The starting design is an 83-residue minibinder against a Desulfobotulus regulator of Ras-like GTPase activity, from the Roadblock/LC7/MglB family. Its first strand pairs with a strand of the target, and its first helix lies across the neighbouring hydrophobic surface.

Target: MKIFSEILSLDNVEGVILLSSGGELISWAFSSDIREKMENKDWGSVFRNTEELGKIVQSFEGMQELEFFFTDKKIMVRNASPNFMIIVMGRSASTDMVRLVSDTLMPQLRKAKKAKKTFGFLKAFDF

Starting binder: MKFRIRFRFEKSGKTVTIEISDGDIIVDEDLDGYPEQIRDFLLLGIRLMRLLFGDDGSEAAEEEVRELRRALRRFEARLRARR

Backbone model:
């Protein structure tokens, strides 16, 4: 969580999501004004289909990053093999600055491990 | 509507930019060099659009998804026609 505070401090960065190569959530952080909306989304559904996920993982081989420029948002997906980092930002955000900051975090992002706490025992105690 | 997808290679630092306008792909780079990546990234873009905007049900978001799907279909047809 603390590793995302530097990225979130950048202007117009809205959120960061870190996923394993298996598509499971490792960690996330969102700006306070959108946190509830974003945390209610099923981020696991982006990679729910393991066959499609496997193809996307393969397509990322040898690739550093992927950027989507939509009408209202920009999304950067960074290769943090074996993990993926998804960064959601507004149209005015600087992708160059986000890249620079995320590069400094990359060793930590690659070593981050999925939390097996989202299902099973921990799910039973989640209030 | 105009959308852009850009990807960057780890070793060379080369970037490839794909622009989509009215369901047509317009690129500065050679599309034929990265057919699997382009197809998979269009698909990922569709999934992210639906996740981020699908709950709102806006006509604008639905149109963006339709344009991305049209671009994907046209790209797949282009690949099939080539060989």
């Amino acid at each position: 969580m603390k590793i995302f505070s530097e990225i979130l401090s950048l202007d117009n960065v809205e959120g960061v999501i870190l996923l394993s190569s298996g598509g499971e959530l490792i960690s996330w952080a969102f700006s306070s004004d959108i946190r509830e909306k974003m945390e209610n989304k099923d981020w696991g559904s982006v990679f729910r289909n393991t066959e499609e996920l496997g193809k996307i993982v393969q397509s990322f081989e040898g690739m550093q990053e992927l950027e989507f420029f939509f009408t209202d948002k920009k999304i950067m997906v960074r290769n943090a093999s074996p993990n993926f980092m998804i960064i959601v930002m507004g149209r005015s955000a600087s992708t160059d600055m986000v890249r620079l900051v995320s590069d400094t975090l990359m060793p930590q992002l690659r070593k981050a491990k999925k939390a097996k706490k989202t299902f099973g025992f921990l799910k039973a105690f989640d209030f | 509507m105009k959308f852009r997808i850009r990807f960057r290679f780890e070793k060379s630092g080369k970037t490839v930019t794909i622009e989509i306008s009215d369901g047509d792909i317009i690129v500065d780079e050679d599309l034929d060099g990265y057919p699997e990546q382009i197809r998979d990234f269009l698909l990922l873009g569709i999934r992210l659009m639906r996740l981020l905007f699908g709950d709102d049900g806006s006509e604008a978001a639905e149109e963006e998804v339709r344009e991305l799907r049209r671009a994907l279909r046209r790209f797949e047809a282009r690949l099939r026609a080539r060989r």

The strand pairing runs along target residues Gln64 to Phe69, with the binder's Phe41, Leu44, Leu48 and Leu52 forming a nonpolar helix face beside it. All structures and binding outcomes here are predictions from modelled interfaces, not measurements.

## Lys11 to Phe

The binder's Lys11 sits in the loop after the first strand and only grazes the target's Gly62. The mutant comes out behind the starting design in the prediction. Phe11 finds no steady partner, and the binder's Phe7 and Phe41 lose touch with target Met63. The ring probably has nowhere to bury itself.

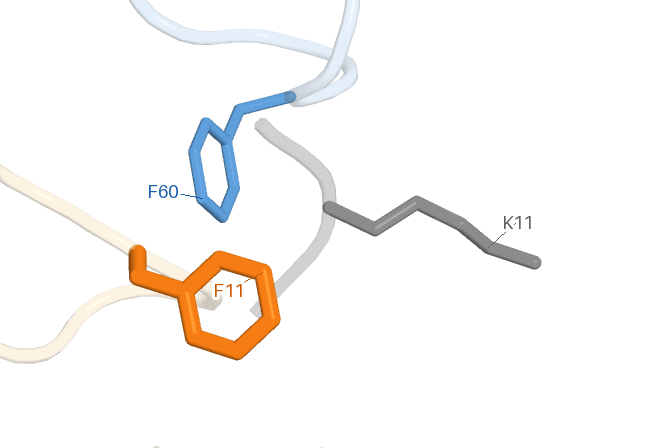
Lys11 to Phe with target Phe60, the old binder laid onto the new pose; old side chain gray, new orange, target blue. Throughout, dashed lines are the polar contacts of just the one model drawn; the discussion ignores those that don't recur across predictions.

## Glu10 to Lys

Next door, Glu10 makes a backbone hydrogen bond to the target's Gly62 and leans on its Gln64. In the prediction, this charge reversal comes out behind. Lys10 keeps the backbone bond but trades Gln64 for Gly62 and Met63, so the side chain seems to matter too.

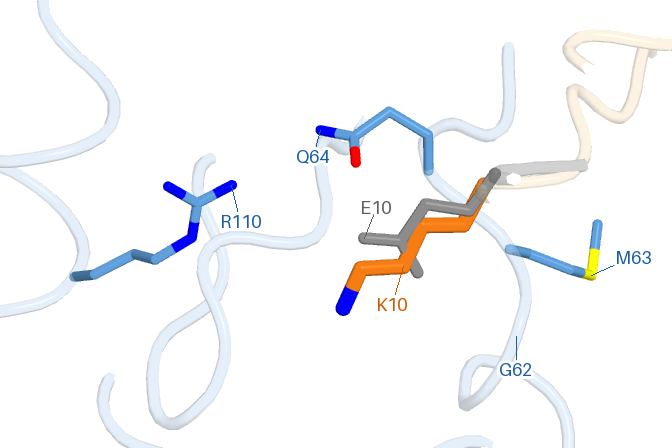
Glu10 to Lys, with target Gly62, Met63, Gln64 and Arg110.

## Leu51 to Val

Leu51, late in the first helix, touches the target's Lys41, Asp42 and Trp43 and hydrogen-bonds to Lys41 through its backbone. The prediction puts the mutant about level, so Leu stays. Val keeps that bond and Trp43, exchanging Asp42 for Val46. A smaller nonpolar side chain apparently suffices.

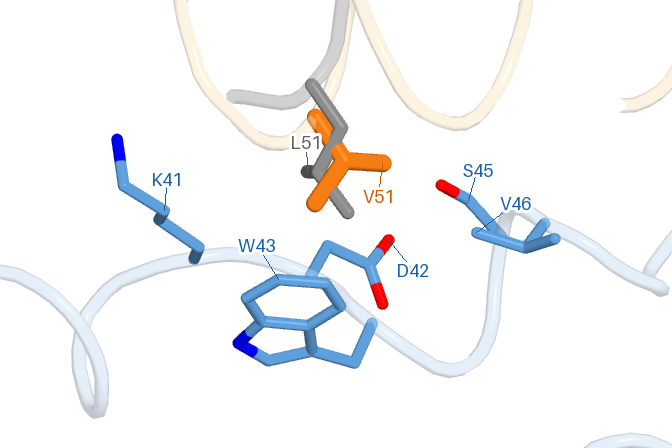
Leu51 to Val, with target Lys41, Asp42, Trp43 and Val46.

## Asp55 to Tyr

In the loop after that helix, Asp55 forms a salt bridge with the target's Lys41. This mutant comes out far behind in the prediction. Tyr rests against the lysine but cannot pair with its charge, which likely explains part of the drop. Farther away, the helix also loses its contacts with target Ser59.

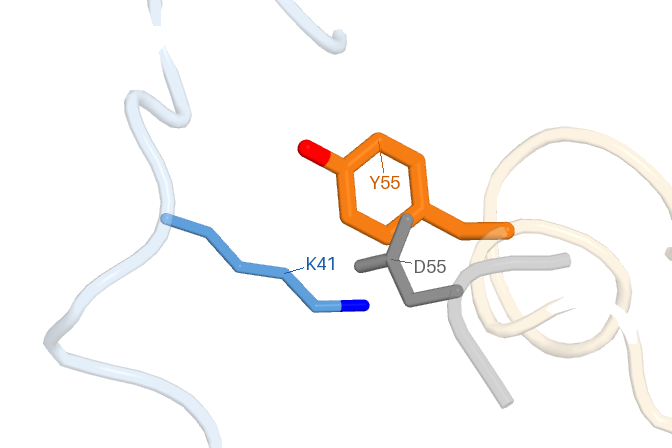
Asp55 to Tyr, with target Lys41.

## Gly45 to Phe

Gly45 lies in the first helix, just brushing the target's Phe68 and Phe70. The change leaves the mutant far behind in the prediction. The new ring does reach both phenylalanines, but the binder's Asp40 and Phe41 come away from target Ser59. Bulk here probably props the helix out of its seat.

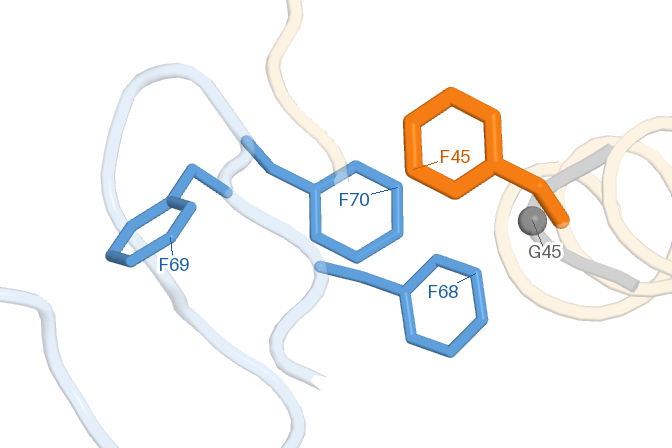
Gly45 to Phe, with target Phe68, Phe69 and Phe70.

## Ile5 to Trp

From the paired strand, Ile5 rests against the target's Phe68. With Trp, the design comes out far behind in the prediction. The indole touches Phe70 as well, but the pose shifts and the binder's Arg6 and Phe9 lose target Phe69 and Met63, respectively. The space looks too tight for so large a ring.

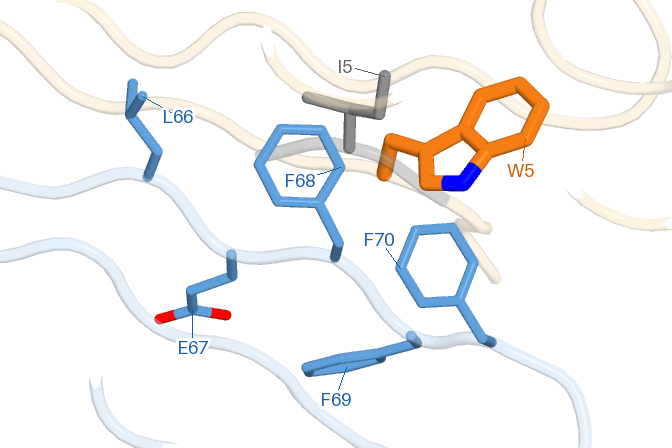
Ile5 to Trp, with target residues Leu66 to Phe70.

## Phe41 to Met

Phe41 on the first helix nestles among the target's Ser59, Phe60, Met63 and Leu66. The Met mutant comes out behind in the prediction. It reaches only Met63 and Leu66, and the binder's Asp40 loses its hydrogen bond to Ser59. A flexible chain likely fills this hollow less well than a broad ring.

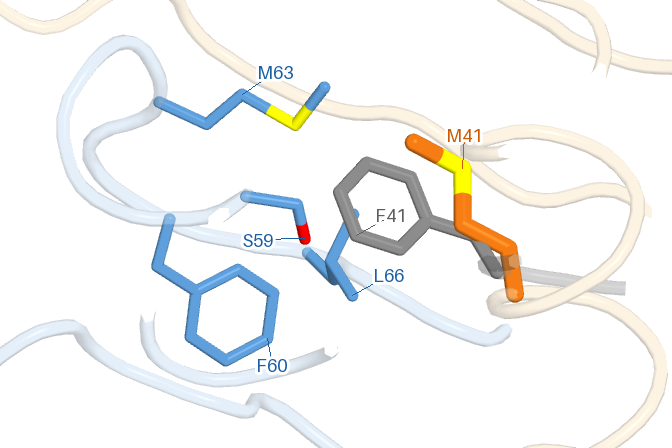
Phe41 to Met, with target Ser59, Phe60, Met63 and Leu66.

## Arg47 to Asn

The binder's Arg47 extends from the first helix, touching the target's Val46 and forming a salt bridge with its Glu52. The prediction places this mutant behind. Asn hardly reaches Glu52, and being short and neutral, it probably replaces neither the charge pair nor the nonpolar contact of arginine's long stem.

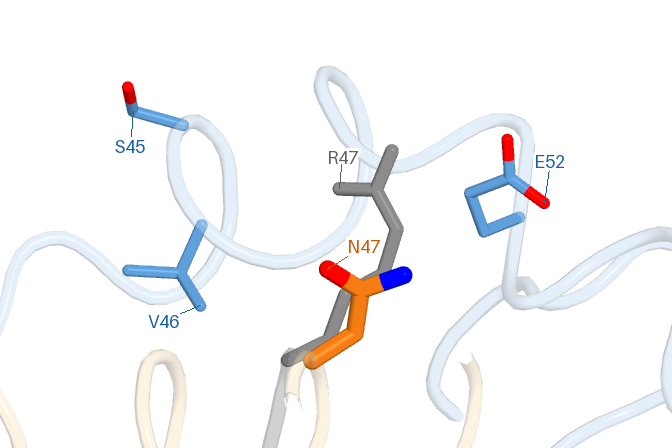
Arg47 to Asn, with target Ser45, Val46 and Glu52.

## Phe3 to Ile

Near the start of the paired strand, Phe3 lies against the target's Phe70. This mutant comes out ahead in the prediction and becomes the current lead. Ile keeps the Phe70 contact, while the binder's Leu48 gains target Ile86 and Leu52 gains target Phe30, though some other helix contacts go. A compact, strand-favoring residue may let the helix settle better.

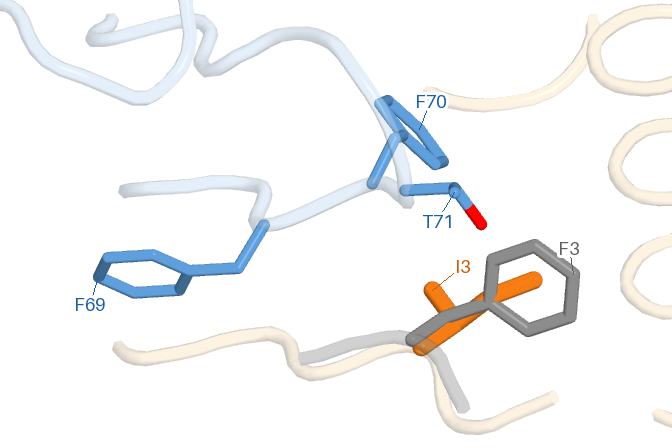
Phe3 to Ile, with target Phe69, Phe70 and Thr71.

## Arg47 to Leu

In the current lead, which carries Ile3, Arg47 still pairs with the target's Glu52. The mutant comes out about even in the prediction, and Arg is kept. Leu gives up the salt bridge and only skims target Ile56. The charge pair is therefore dispensable in the model, perhaps because a nonpolar side chain suits this border of the hydrophobic surface better than Asn does.

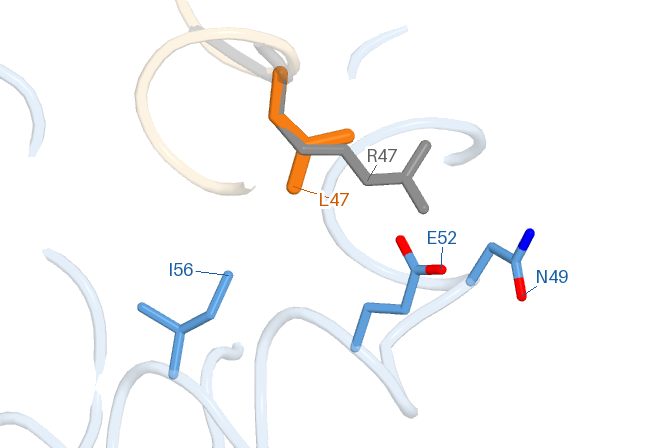
Arg47 to Leu, with target Asn49, Glu52 and Ile56.

## Phe53 to Ser

Phe53 ends the first helix and leans on the target's Lys73. The prediction shows no real difference, so the current lead stands. Ser makes only a glancing contact with target Lys37, while the binder's Leu51 picks up target Met38. The ring seems to contribute little at this edge.

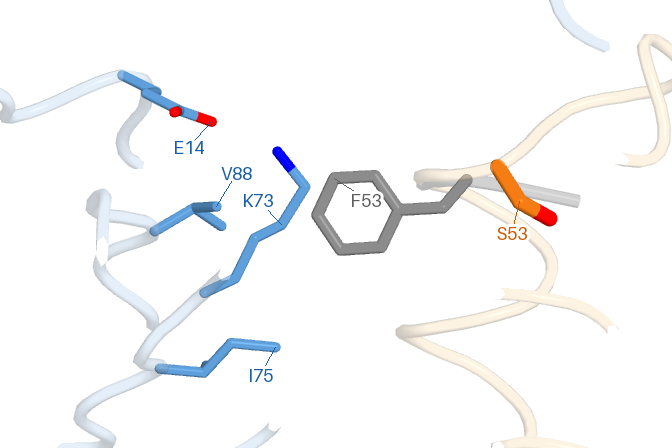
Phe53 to Ser, with target Glu14, Lys73, Ile75 and Val88.

## Leu48 to Gln

The binder's Leu48 sits against the target's Phe68, Ile75 and Ile86. With this change, the design comes out far behind in the prediction. The pose shifts, and Gln hydrogen-bonds to target Asn49 and the backbone of Val46 instead. Those bonds apparently cannot make up for leaving the hydrophobic patch.

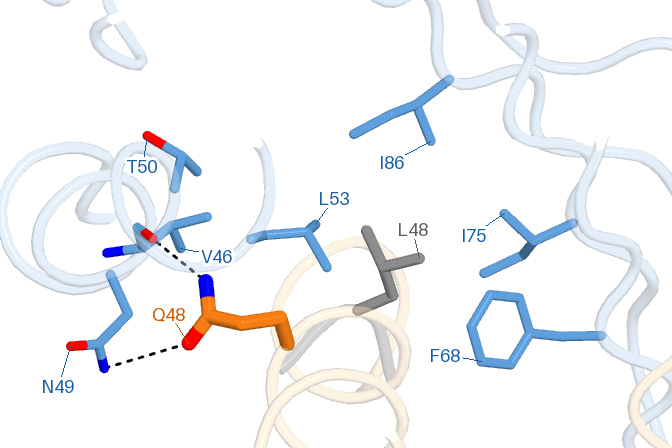
Leu48 to Gln, with target Val46, Asn49, Phe68, Ile75 and Ile86.

## Glu10 to Val

In the current lead, Glu10 touches the target's Met63 and Gln64 and keeps its backbone bond to Gly62. The mutant comes out behind in the prediction. Val retains all of these, so the local contacts do not explain the result. Since Lys also falls behind, the acidic side chain may be what this position favors.

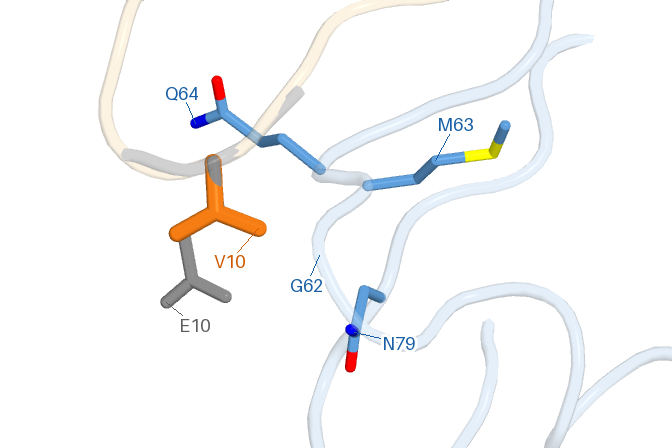
Glu10 to Val, with target Gly62, Met63, Gln64 and Asn79.

## Arg47 to Glu

This change reverses the charge of the binder residue paired with the target's Glu52. In the prediction, it comes out behind the current lead. Glu47 touches target Leu53 instead, and repulsion from Glu52 is a plausible cost. Taken together, the variants suggest that the site accepts a long cation or a hydrophobe more readily than a shorter polar or acidic group.

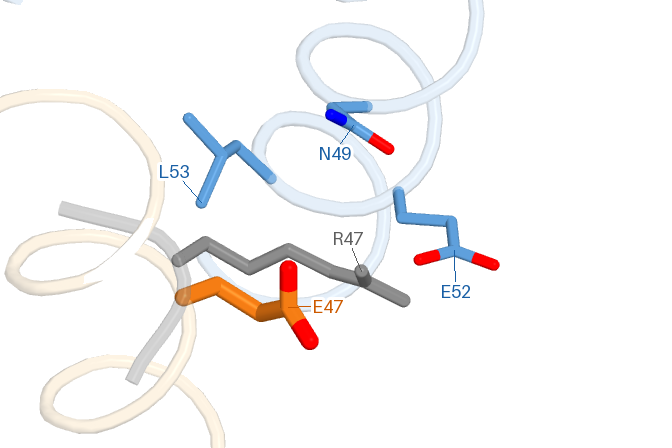
Arg47 to Glu, with target Asn49, Glu52 and Leu53.

## Arg50 to Asp

Arg50, on the first helix, has no lasting contact with the target. The Asp mutant comes out ahead in the prediction and takes over as the current lead, keeping Ile3. Asp50 only brushes the target's Lys41 and Val46, but the binder's Arg47 now hydrogen-bonds to the Val46 backbone and Leu44 reaches target Phe47. The benefit may be indirect, with the acid steadying Arg47 a helical turn away or suiting the nearby target lysine.

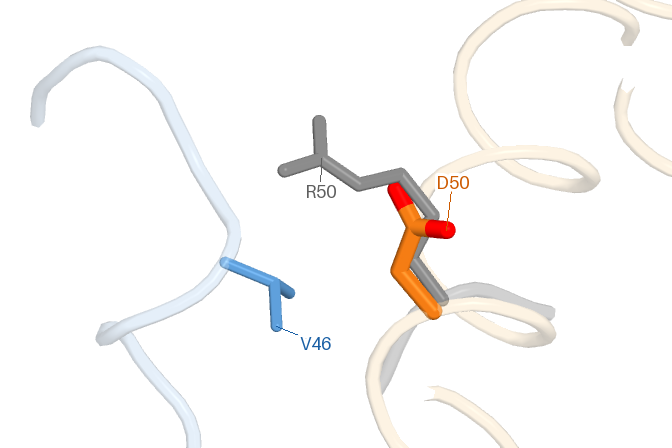
Arg50 to Asp, with target Val46.

## Phe9 to Ile

Phe9 closes the paired strand and touches the target's Met63. Neither ahead nor behind in the prediction, the mutant is not carried forward. Ile keeps the Met63 contact, suggesting that an aromatic ring is unnecessary here.

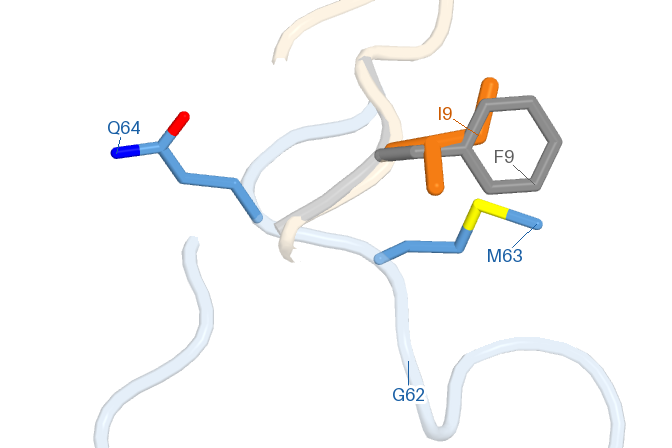
Phe9 to Ile, with target Gly62, Met63 and Gln64.

## Phe41 to His

The binder's Phe41 still occupies the hollow formed by the target's Ser59, Phe60, Met63 and Leu66. This mutant comes out far behind in the prediction. Like Met, His holds only Met63 and Leu66, and the bond from binder Asp40 to Ser59 disappears. Its ring is smaller than Phe's and polar, which probably adds a burial penalty to the poorer fit.

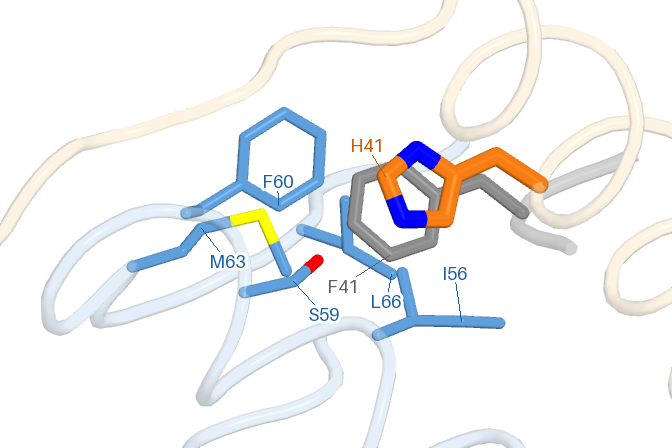
Phe41 to His, with target Ile56, Ser59, Phe60, Met63 and Leu66.

## Phe9 to Asp

Here a charged residue replaces the binder's Phe9, which rests on the target's Met63. The design comes out roughly level in the prediction, and Phe stays. Asp scarcely touches target Gly62 and Met63, but the binder's Tyr34 now reaches Met63, possibly compensating. Position 9 looks tolerant.

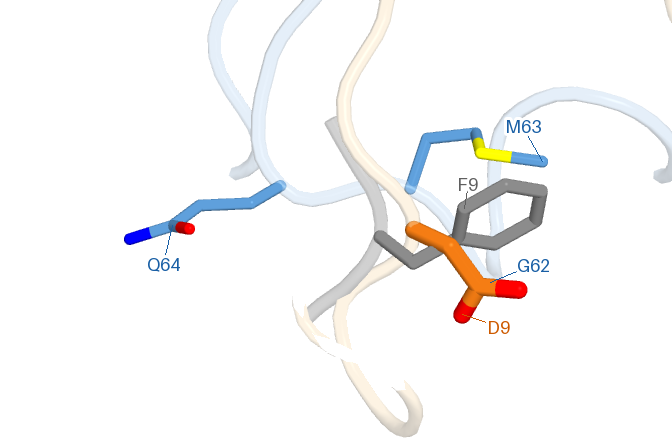
Phe9 to Asp, with target Gly62, Met63 and Gln64.

## What the predictions favor

The best design overall combines Phe3 to Ile with Arg50 to Asp. It comes out far ahead of the start in the prediction, with a confidently modelled interface.

Final binder: MKIRIRFRFEKSGKTVTIEISDGDIIVDEDLDGYPEQIRDFLLLGIRLMDLLFGDDGSEAAEEEVRELRRALRRFEARLRARR

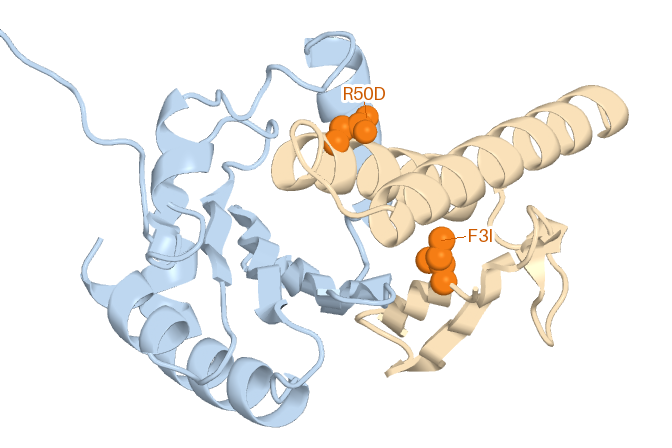
The final complex, target pale blue and binder pale orange, with the changed side chains as orange spheres.

The predictions favor a binder strand paired along the target's Gln64 to Phe69, with modest nonpolar side chains, Ile3 and Ile5, facing target Phe70 and Phe68. On the binder's helix, they favor Phe41 in the hollow by target Phe60, Met63 and Leu66, a hydrophobic Leu48 against target Ile75 and Ile86, and Gly45 where room appears scarce.

Around that core, acidic residues do well at binder positions 10, 50 and 55, the last pairing with target Lys41. Position 47 takes Arg or Leu, while positions 9, 51 and 53 tolerate the smaller residues tried.

The things to avoid are bulky rings at binder positions 5 and 45, polar residues at 41 and 48, Asn or Glu at 47, and aromatics in place of Lys11 or Asp55. A new contact counts for little in these models when it unseats the rest of the interface.